# Nanobody swaps against a hypothetical Burkholderiaceae protein

Target, a hypothetical protein from Burkholderiaceae (possibly one domain of it): MVSTVEREIPVKAYVVNQGGQLVATLENGVEIREDDPRVLADRLFEAGVRKEEVAMPDWRAGDVSPHAGVKIKLYARLAQLREL

Starting nanobody (VHH): QVQLQESGGGLVQAGGSLTLSCAVSGLTISDALIGWFRQAPGKEREFVAAINEPFRRIYYTDSVKGRFTISRDNAKNTVFLQMNSLKPEDTAVYYCAADRRPGLLGVDLPERYSYWGQGTQVTVSS

This is the structural model for those sequences.
Amino acid sequence: MVSTVEREIPVKAYVVNQGGQLVATLENGVEIREDDPRVLADRLFEAGVRKEEVAMPDWRAGDVSPHAGVKIKLYARLAQLREL
Amino acid sequence: QVQLQESGGGLVQAGGSLTLSCAVSGLTISDALIGWFRQAPGKEREFVAAINEPFRRIYYTDSVKGRFTISRDNAKNTVFLQMNSLKPEDTAVYYCAADRRPGLLGVDLPERYSYWGQGTQVTVSS
């Protein structure tokens, strides 16, 4: 049997840039692909994923890392959705 | 281009401790799933522990939980396995393995992992 140890705030979605699209991978391996970071945020929120549960590679990952402006838009939209 | 290099194996008395290291090149461990497996003579390769950095998850097989600790140093791109309270049953070749895919399924299955080291021998004498 395999036991899981989680860190303080677990990540539920990991978002990368792939071929000009944003690709979010959820815990169960399901992928959500969107061009627009705000649309992706809406879909993540509907799937129960909150802002603090989203992670992305930092800029050192090169092309796999979403651009800073895209990261800002995604997180800002998730923060906005929380307050609705 | 992806290389995994284990080190730190050796002979140790029961109750003793060892730290294994897995130095990784060609792949950034903070973006990957890294696992430890072991294979004793005449047995199938079995899962020991894994760290999934993208999802901030650490996994242990039940027989090592509380005795073994997986950790990493992202600056050195190295994963560690601290093994305490070692038993003769822990005697095996220990393999480091890695996979780029970020999902949480199958972390205990050897077929999930795309890259493997050559292994390091751990021998625990009674």
């Amino acid at each position: 049997m395999v036991s899981t140890v989680e860190r303080e705030i677990p990540v539920k979605a990991y978002v990368v840039n792939q071929g000009g699209q944003l690709v979010a991978t959820l815990e169960n391996g399901v992928e959500i692909r969107e061009d627009d970071p705000r649309v992706l945020a809406d879909r993540l929120f509907e799937a129960g994923v909150r802002k603090e549960e989203v992670a992305m590679p930092d800029w050192r990952a090169g092309d796999v890392s979403p651009h800073a402006g895209v990261k800002i838009k995604l997180y800002a939209r998730l923060a906005q959705l929380r307050e609705l | 281009q992806v290389q995994l290099q284990e080190s730190g194996g050796g002979l140790v008395q029961a109750g003793g401790s060892l730290t294994l290291s897995c130095a990784v090149s060609g792949l950034t461990i903070s973006d990957a799933l890294i696992g430890w497996f072991r294979q004793a003579p005449g047995k199938e390769r079995e899962f020991v522990a894994a760290i999934n950095e993208p999802f901030r998850r650490i996994y242990y097989t039940d027989s090592v939980k509380g005795r073994f600790t997986i950790s990493r140093d992202n600056a050195k791109n190295t994963v560690f396995l601290q093994m305490n309270s070692l038993k003769p049953e822990d005697t095996a070749v220990y393999y480091c393995a890695a996979d780029r895919r970020p999902g949480l399924l199958g972390v205990d299955l050897p077929e999930r992992y795309s890259y493997w080291g050559q292994g390091t021998q751990v021998t625990v004498s009674s």

The site spans target strand residues V2 to E6, A13, Y14, T25, L26 and G29, and loop residues M1, I9 to K12, E27, N28, A55, P57 and V64. Numbering is sequential along each chain, without an antibody scheme. All structures and binding outcomes are computed, and none has been tested experimentally.

Each variant is made from the best design so far and compared with it. The starting nanobody has no reliably modelled binding position.

## 1. L104V

L104V, in CDR3, is predicted to be neutral. The side chain becomes shorter but stays hydrophobic, and the nanobody still cannot be placed with confidence. The swap is not kept.

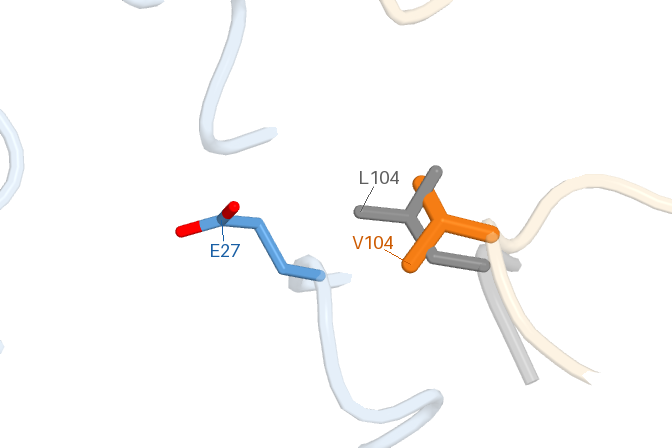
Binder L104V near target E27, with the old side chain gray, the new one orange and target residues blue. In every panel, a dashed line is a polar contact in that particular model; the text goes by what most predictions agree on, which may be fewer bonds.

## 2. I58F

I58F is predicted to impair binding and is dropped. It puts an aromatic ring into CDR2, but neither design docks reliably, so contacts cannot explain the decline.

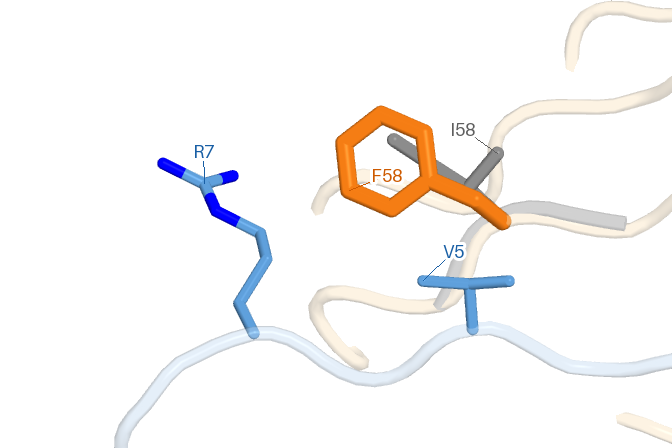
Binder I58F with target V5 and R7.

## 3. P54N + I58M + L105I

With P54N + I58M + L105I, predicted affinity is essentially unchanged. CDR2 trades a rigid proline for a polar residue, and the other swaps preserve hydrophobicity. The placement stays uncertain, and none is retained.

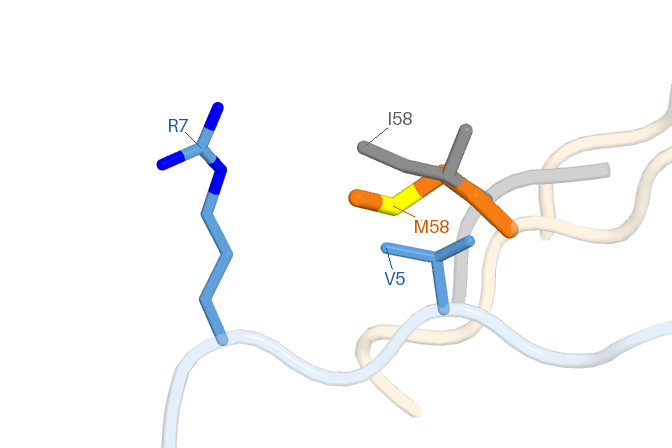
Binder I58M beside target V5 and R7.

## 4. R56L + L104Y + D108E

R56L + L104Y + D108E is predicted to be deleterious. CDR2 loses a positive charge, while CDR3 gains a ring and a longer acidic side chain. Without a dependable model, no single swap can be blamed, and the set is discarded.

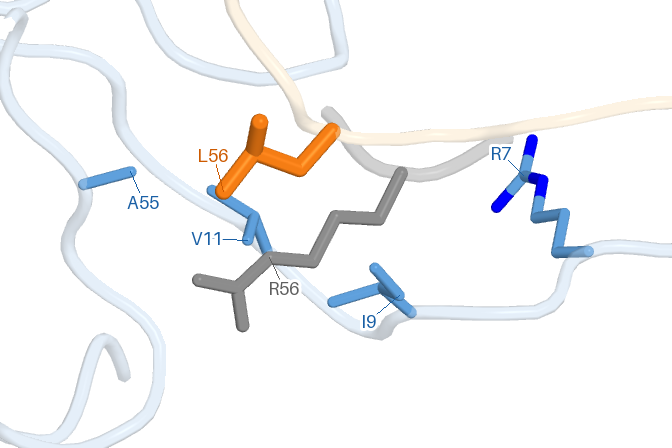
Binder R56L with target R7, I9, V11 and A55.

## 5. L105I

L105I alone is predicted to be neutral. Moving the branch point of this CDR3 side chain leaves the docking unresolved, so the starting design stands.

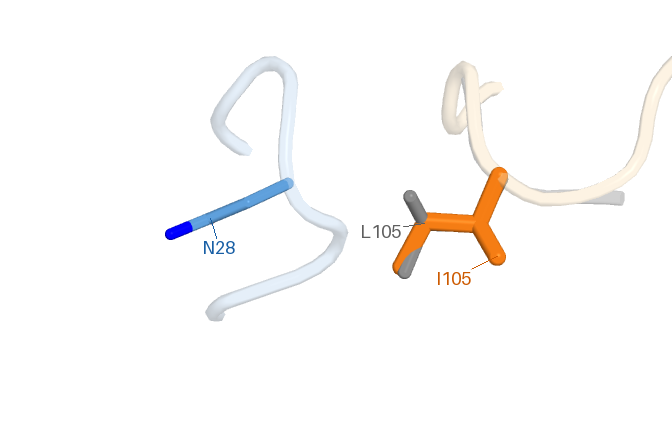
Binder L105I near target N28.

## 6. D31L

D31L is predicted to improve binding. A defined complex emerges, with L31 in CDR1 resting against target Y14, P57 and V64. This largely nonpolar patch probably suits leucine better than aspartate, whose charge is costly to bury. The variant becomes the best design so far.

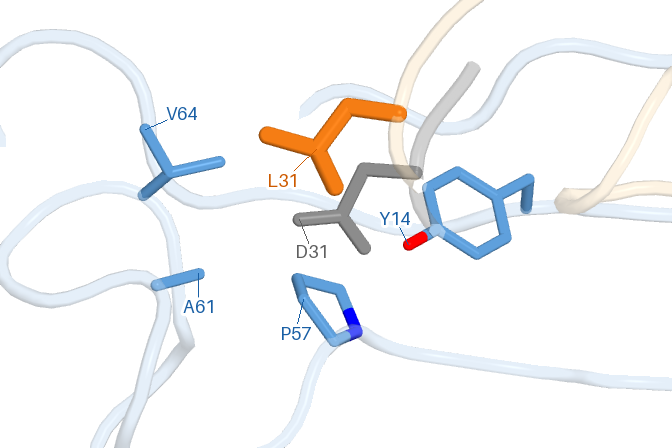
Binder L31, replacing aspartate, among target Y14, P57, A61 and V64.

## 7. L105Y

With L105Y, the modelled interface deteriorates. L105 lies against target N28, whereas the tyrosine variant has no trustworthy placement. The larger ring may be hard to accommodate with CDR3 in its present form, and leucine stays.

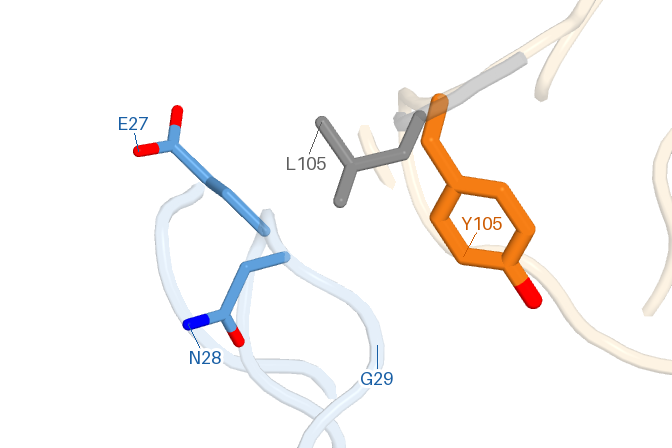
Binder L105Y with target E27, N28 and G29.

## 8. I34L + P102I + L104V

I34L + P102I + L104V is predicted to stabilize the complex greatly. In CDR3, P102 touches target T25, and isoleucine reaches Y14 as well. V104 keeps leucine's packing and backbone-to-backbone hydrogen bond with target E27. Residue 34, in CDR1, makes no lasting target contact in either form.

Elsewhere, binder F55 gains contact with target T25, and binder D62 forms a backbone-to-backbone hydrogen bond with target M1. Wider nonpolar coverage around target Y14 is a plausible cause, though this variant cannot separate the swaps. All three are carried forward.

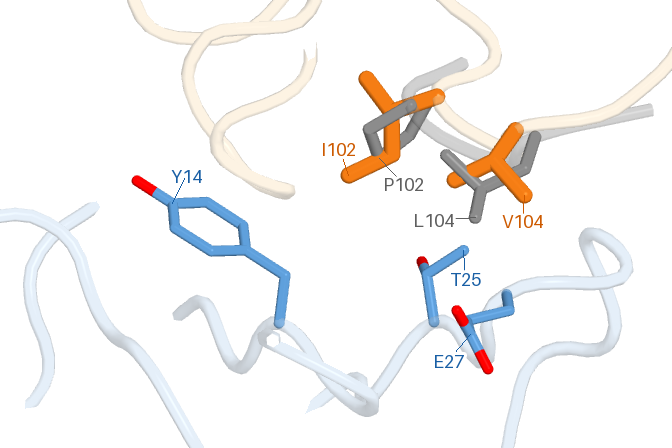
Binder P102I and L104V with target Y14, T25 and E27.

## 9. L31I

L31I decreases predicted affinity. Isoleucine holds on to target Y14 and V64 but loses P57. Branching closer to the backbone apparently covers this patch less fully, so L31 remains.

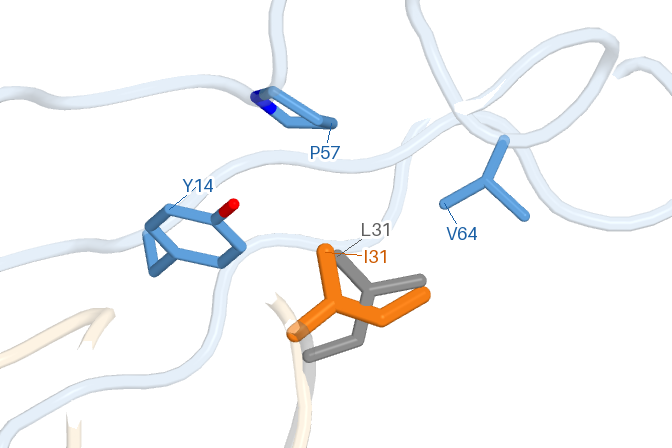
Binder L31I against target Y14, P57 and V64.

## 10. V104R

V104R is predicted to impair binding severely and is rejected. Arginine preserves the packing and backbone hydrogen bond with target E27 and adds a salt bridge to it. The contacts do not explain the loss, although restraining and desolvating a long charged side chain may cost more than the bridge returns.

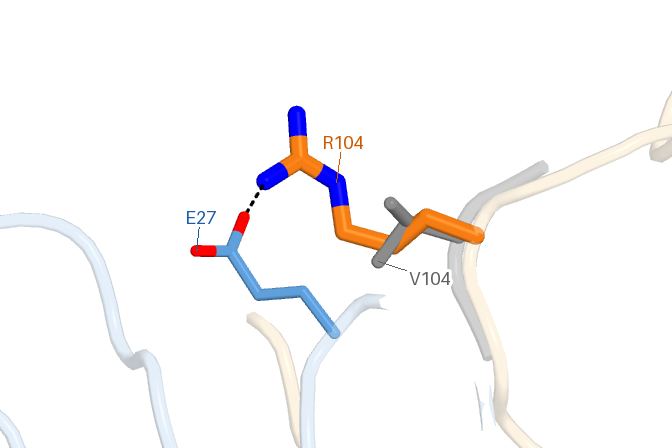
Binder V104R beside target E27.

## 11. V104L

V104L, a return to the original residue, is predicted to be neutral. Both side chains meet target E27 with the backbone hydrogen bond intact, and valine stays. The gain in variant 8 therefore probably comes from P102I, I34L or both.

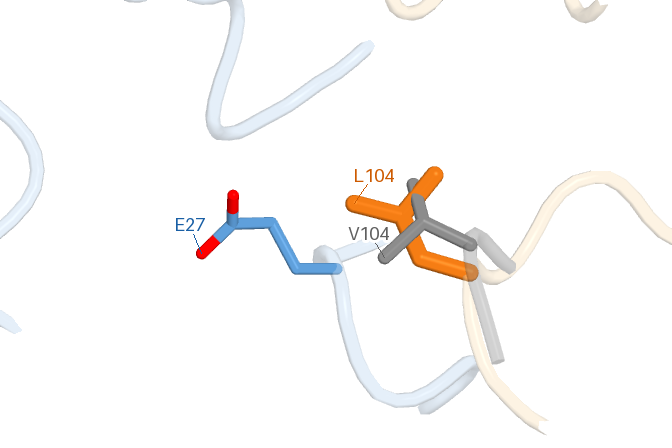
Binder V104L beside target E27.

## 12. S30K + P54D + I102Y

S30K + P54D + I102Y is predicted to destabilize the complex sharply. Beforehand, S30 grazes target Y14, P54 leans on it, and I102 contacts both Y14 and T25. Afterwards, the nanobody has no reliable position. New charges and a bulky ring may disrupt the packing around target Y14, but their effects cannot be separated. None is kept.

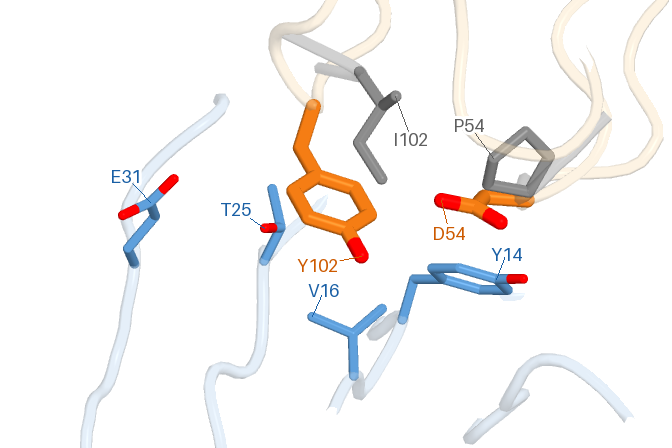
Binder I102Y and P54D, overlaid on the earlier design's pose, with target Y14, V16, T25 and E31.

## 13. F55L

With F55L, the modelled interface deteriorates greatly. The phenylalanine in CDR2 spans target V11 to Y14 and T25 to E27, while leucine retains only V11, A13 and E27. Binder L31 also loses target P57. Binder Y60 gains contact with target V5, but binder R72 comes close to the like-charged target R7. Leucine seems too small to fill the ring's place, and F55 stays.

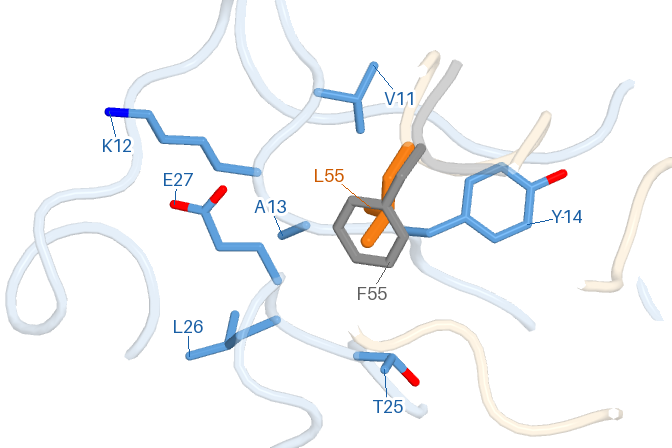
Binder F55L amid target V11 to Y14 and T25 to E27.

## 14. F55Y

F55Y is predicted to be strongly deleterious and is discarded. Adding just a hydroxyl turns the extensive packing of F55 into an uncertain placement. The pocket may have neither room nor a hydrogen-bond partner for it. Together with F55L, this suggests a close fit to phenylalanine.

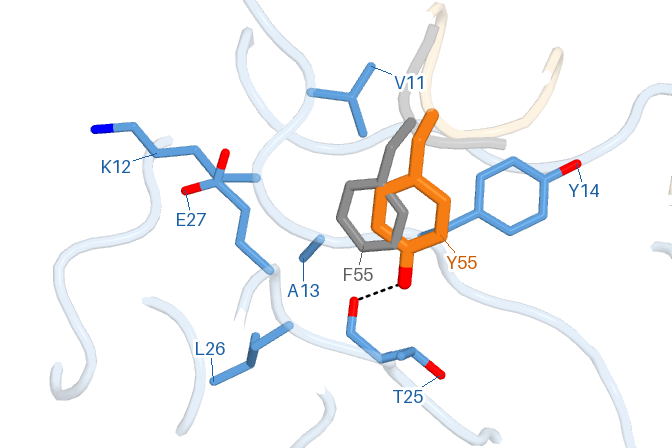
Binder F55Y amid target V11 to Y14 and T25 to E27.

## 15. G103P

Predicted affinity decreases steeply with G103P. The CDR3 glycine brushes target L26, E27 and G29, and with proline the docking becomes unreliable. This turn may need glycine's flexibility or small size, so G103 is retained.

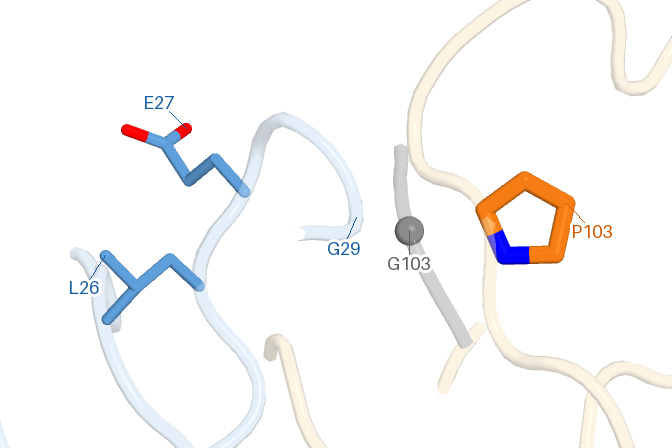
Binder G103P near target L26, E27 and G29.

## 16. L105Y

L105Y, now on the updated background, is predicted to be beneficial. Here leucine only skims target E27, while tyrosine lies against both E27 and N28. A broad ring with a polar tip plausibly suits this polar loop. The same swap impairs predicted binding in variant 7, so the swaps from variant 8 appear to change how it fits. Y105 joins the best design so far.

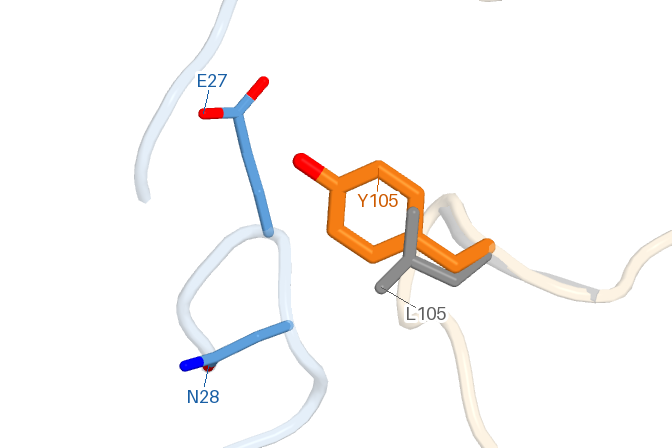
Binder L105Y with target E27 and N28.

## 17. Y59Q

Y59Q leaves predicted affinity about the same. The CDR2 tyrosine has only glancing contact with target S3 and T4, and glutamine has no persistent partner. These contacts seem to contribute little, and the swap is not adopted.

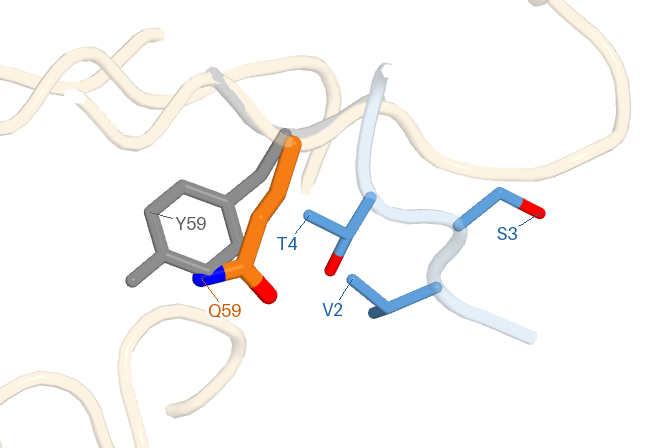
Binder Y59Q near target V2, S3 and T4.

## 18. G103F

G103F is predicted to destabilize the complex severely and is dropped. Phenylalanine makes no stable target contact, and neighboring V104 loses its backbone hydrogen bond with target E27. As with proline, replacing glycine probably distorts the turn that brings CDR3 against the target.

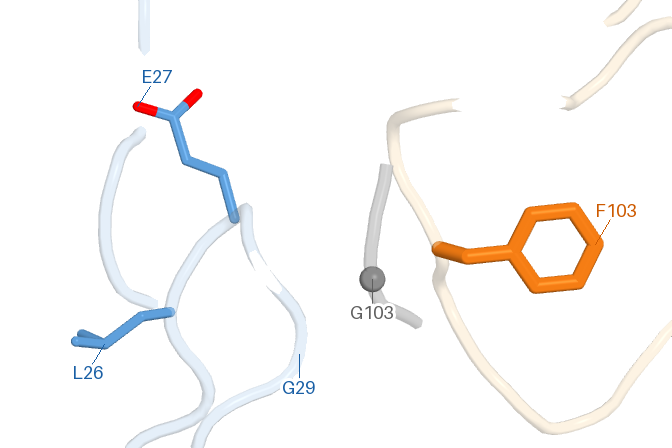
Binder G103F near target L26, E27 and G29.

## 19. I51F + Y59L + I102V

I51F + Y59L + I102V is predicted to impair binding greatly. Residue 51, in CDR2, has no consistent target contact before or after, and L59 settles against target V2 and T4. V102 keeps target T25 but no longer reaches Y14, while binder Y105 loses target E27. Weaker CDR3 packing could account for the decline, but so could crowding within the nanobody by F51. The set is rejected.

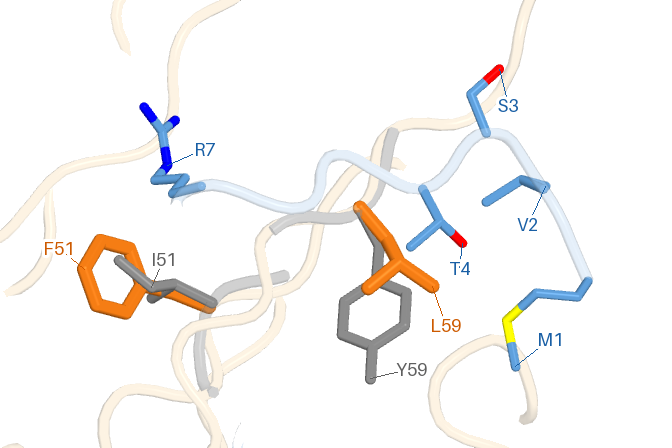
Binder Y59L and I51F with target M1 to T4 and R7.

## The resulting design

The best design overall is variant 16, carrying D31L + I34L + P102I + L104V + L105Y: QVQLQESGGGLVQAGGSLTLSCAVSGLTISLALLGWFRQAPGKEREFVAAINEPFRRIYYTDSVKGRFTISRDNAKNTVFLQMNSLKPEDTAVYYCAADRRIGVYGVDLPERYSYWGQGTQVTVSS

Its interface is modelled with confidence, and its predicted binding is far better than that of the starting nanobody.

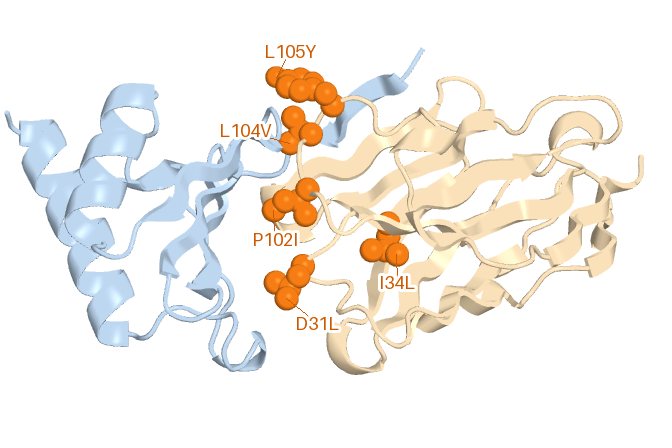
The final complex, with the target pale blue, the binder pale orange and side chains that differ from the start as orange spheres.

## What this target wants from a binder

The predictions favor nonpolar packing around target Y14 and T25. Binder F55 is central, bridging target V11 to Y14 and T25 to E27. Leucine is preferred at binder position 31, where it covers target Y14, P57 and V64. Binder P54 and I102 also flank Y14, though neither is tested alone.

Along target E27 and N28, the models favor glycine at binder position 103 and valine or leucine at 104, with a backbone hydrogen bond to E27. Tyrosine is favored at 105, but only with the swaps from variant 8 in place. Binder R56 rests on target V11, while binder R57 hydrogen-bonds to the V11 backbone and forms a salt bridge with target E27. Neither arginine's contribution is isolated.

The predictions argue against leucine or tyrosine at binder position 55, aspartate or isoleucine at 31, proline or phenylalanine at 103, and arginine at 104, even though it adds a salt bridge.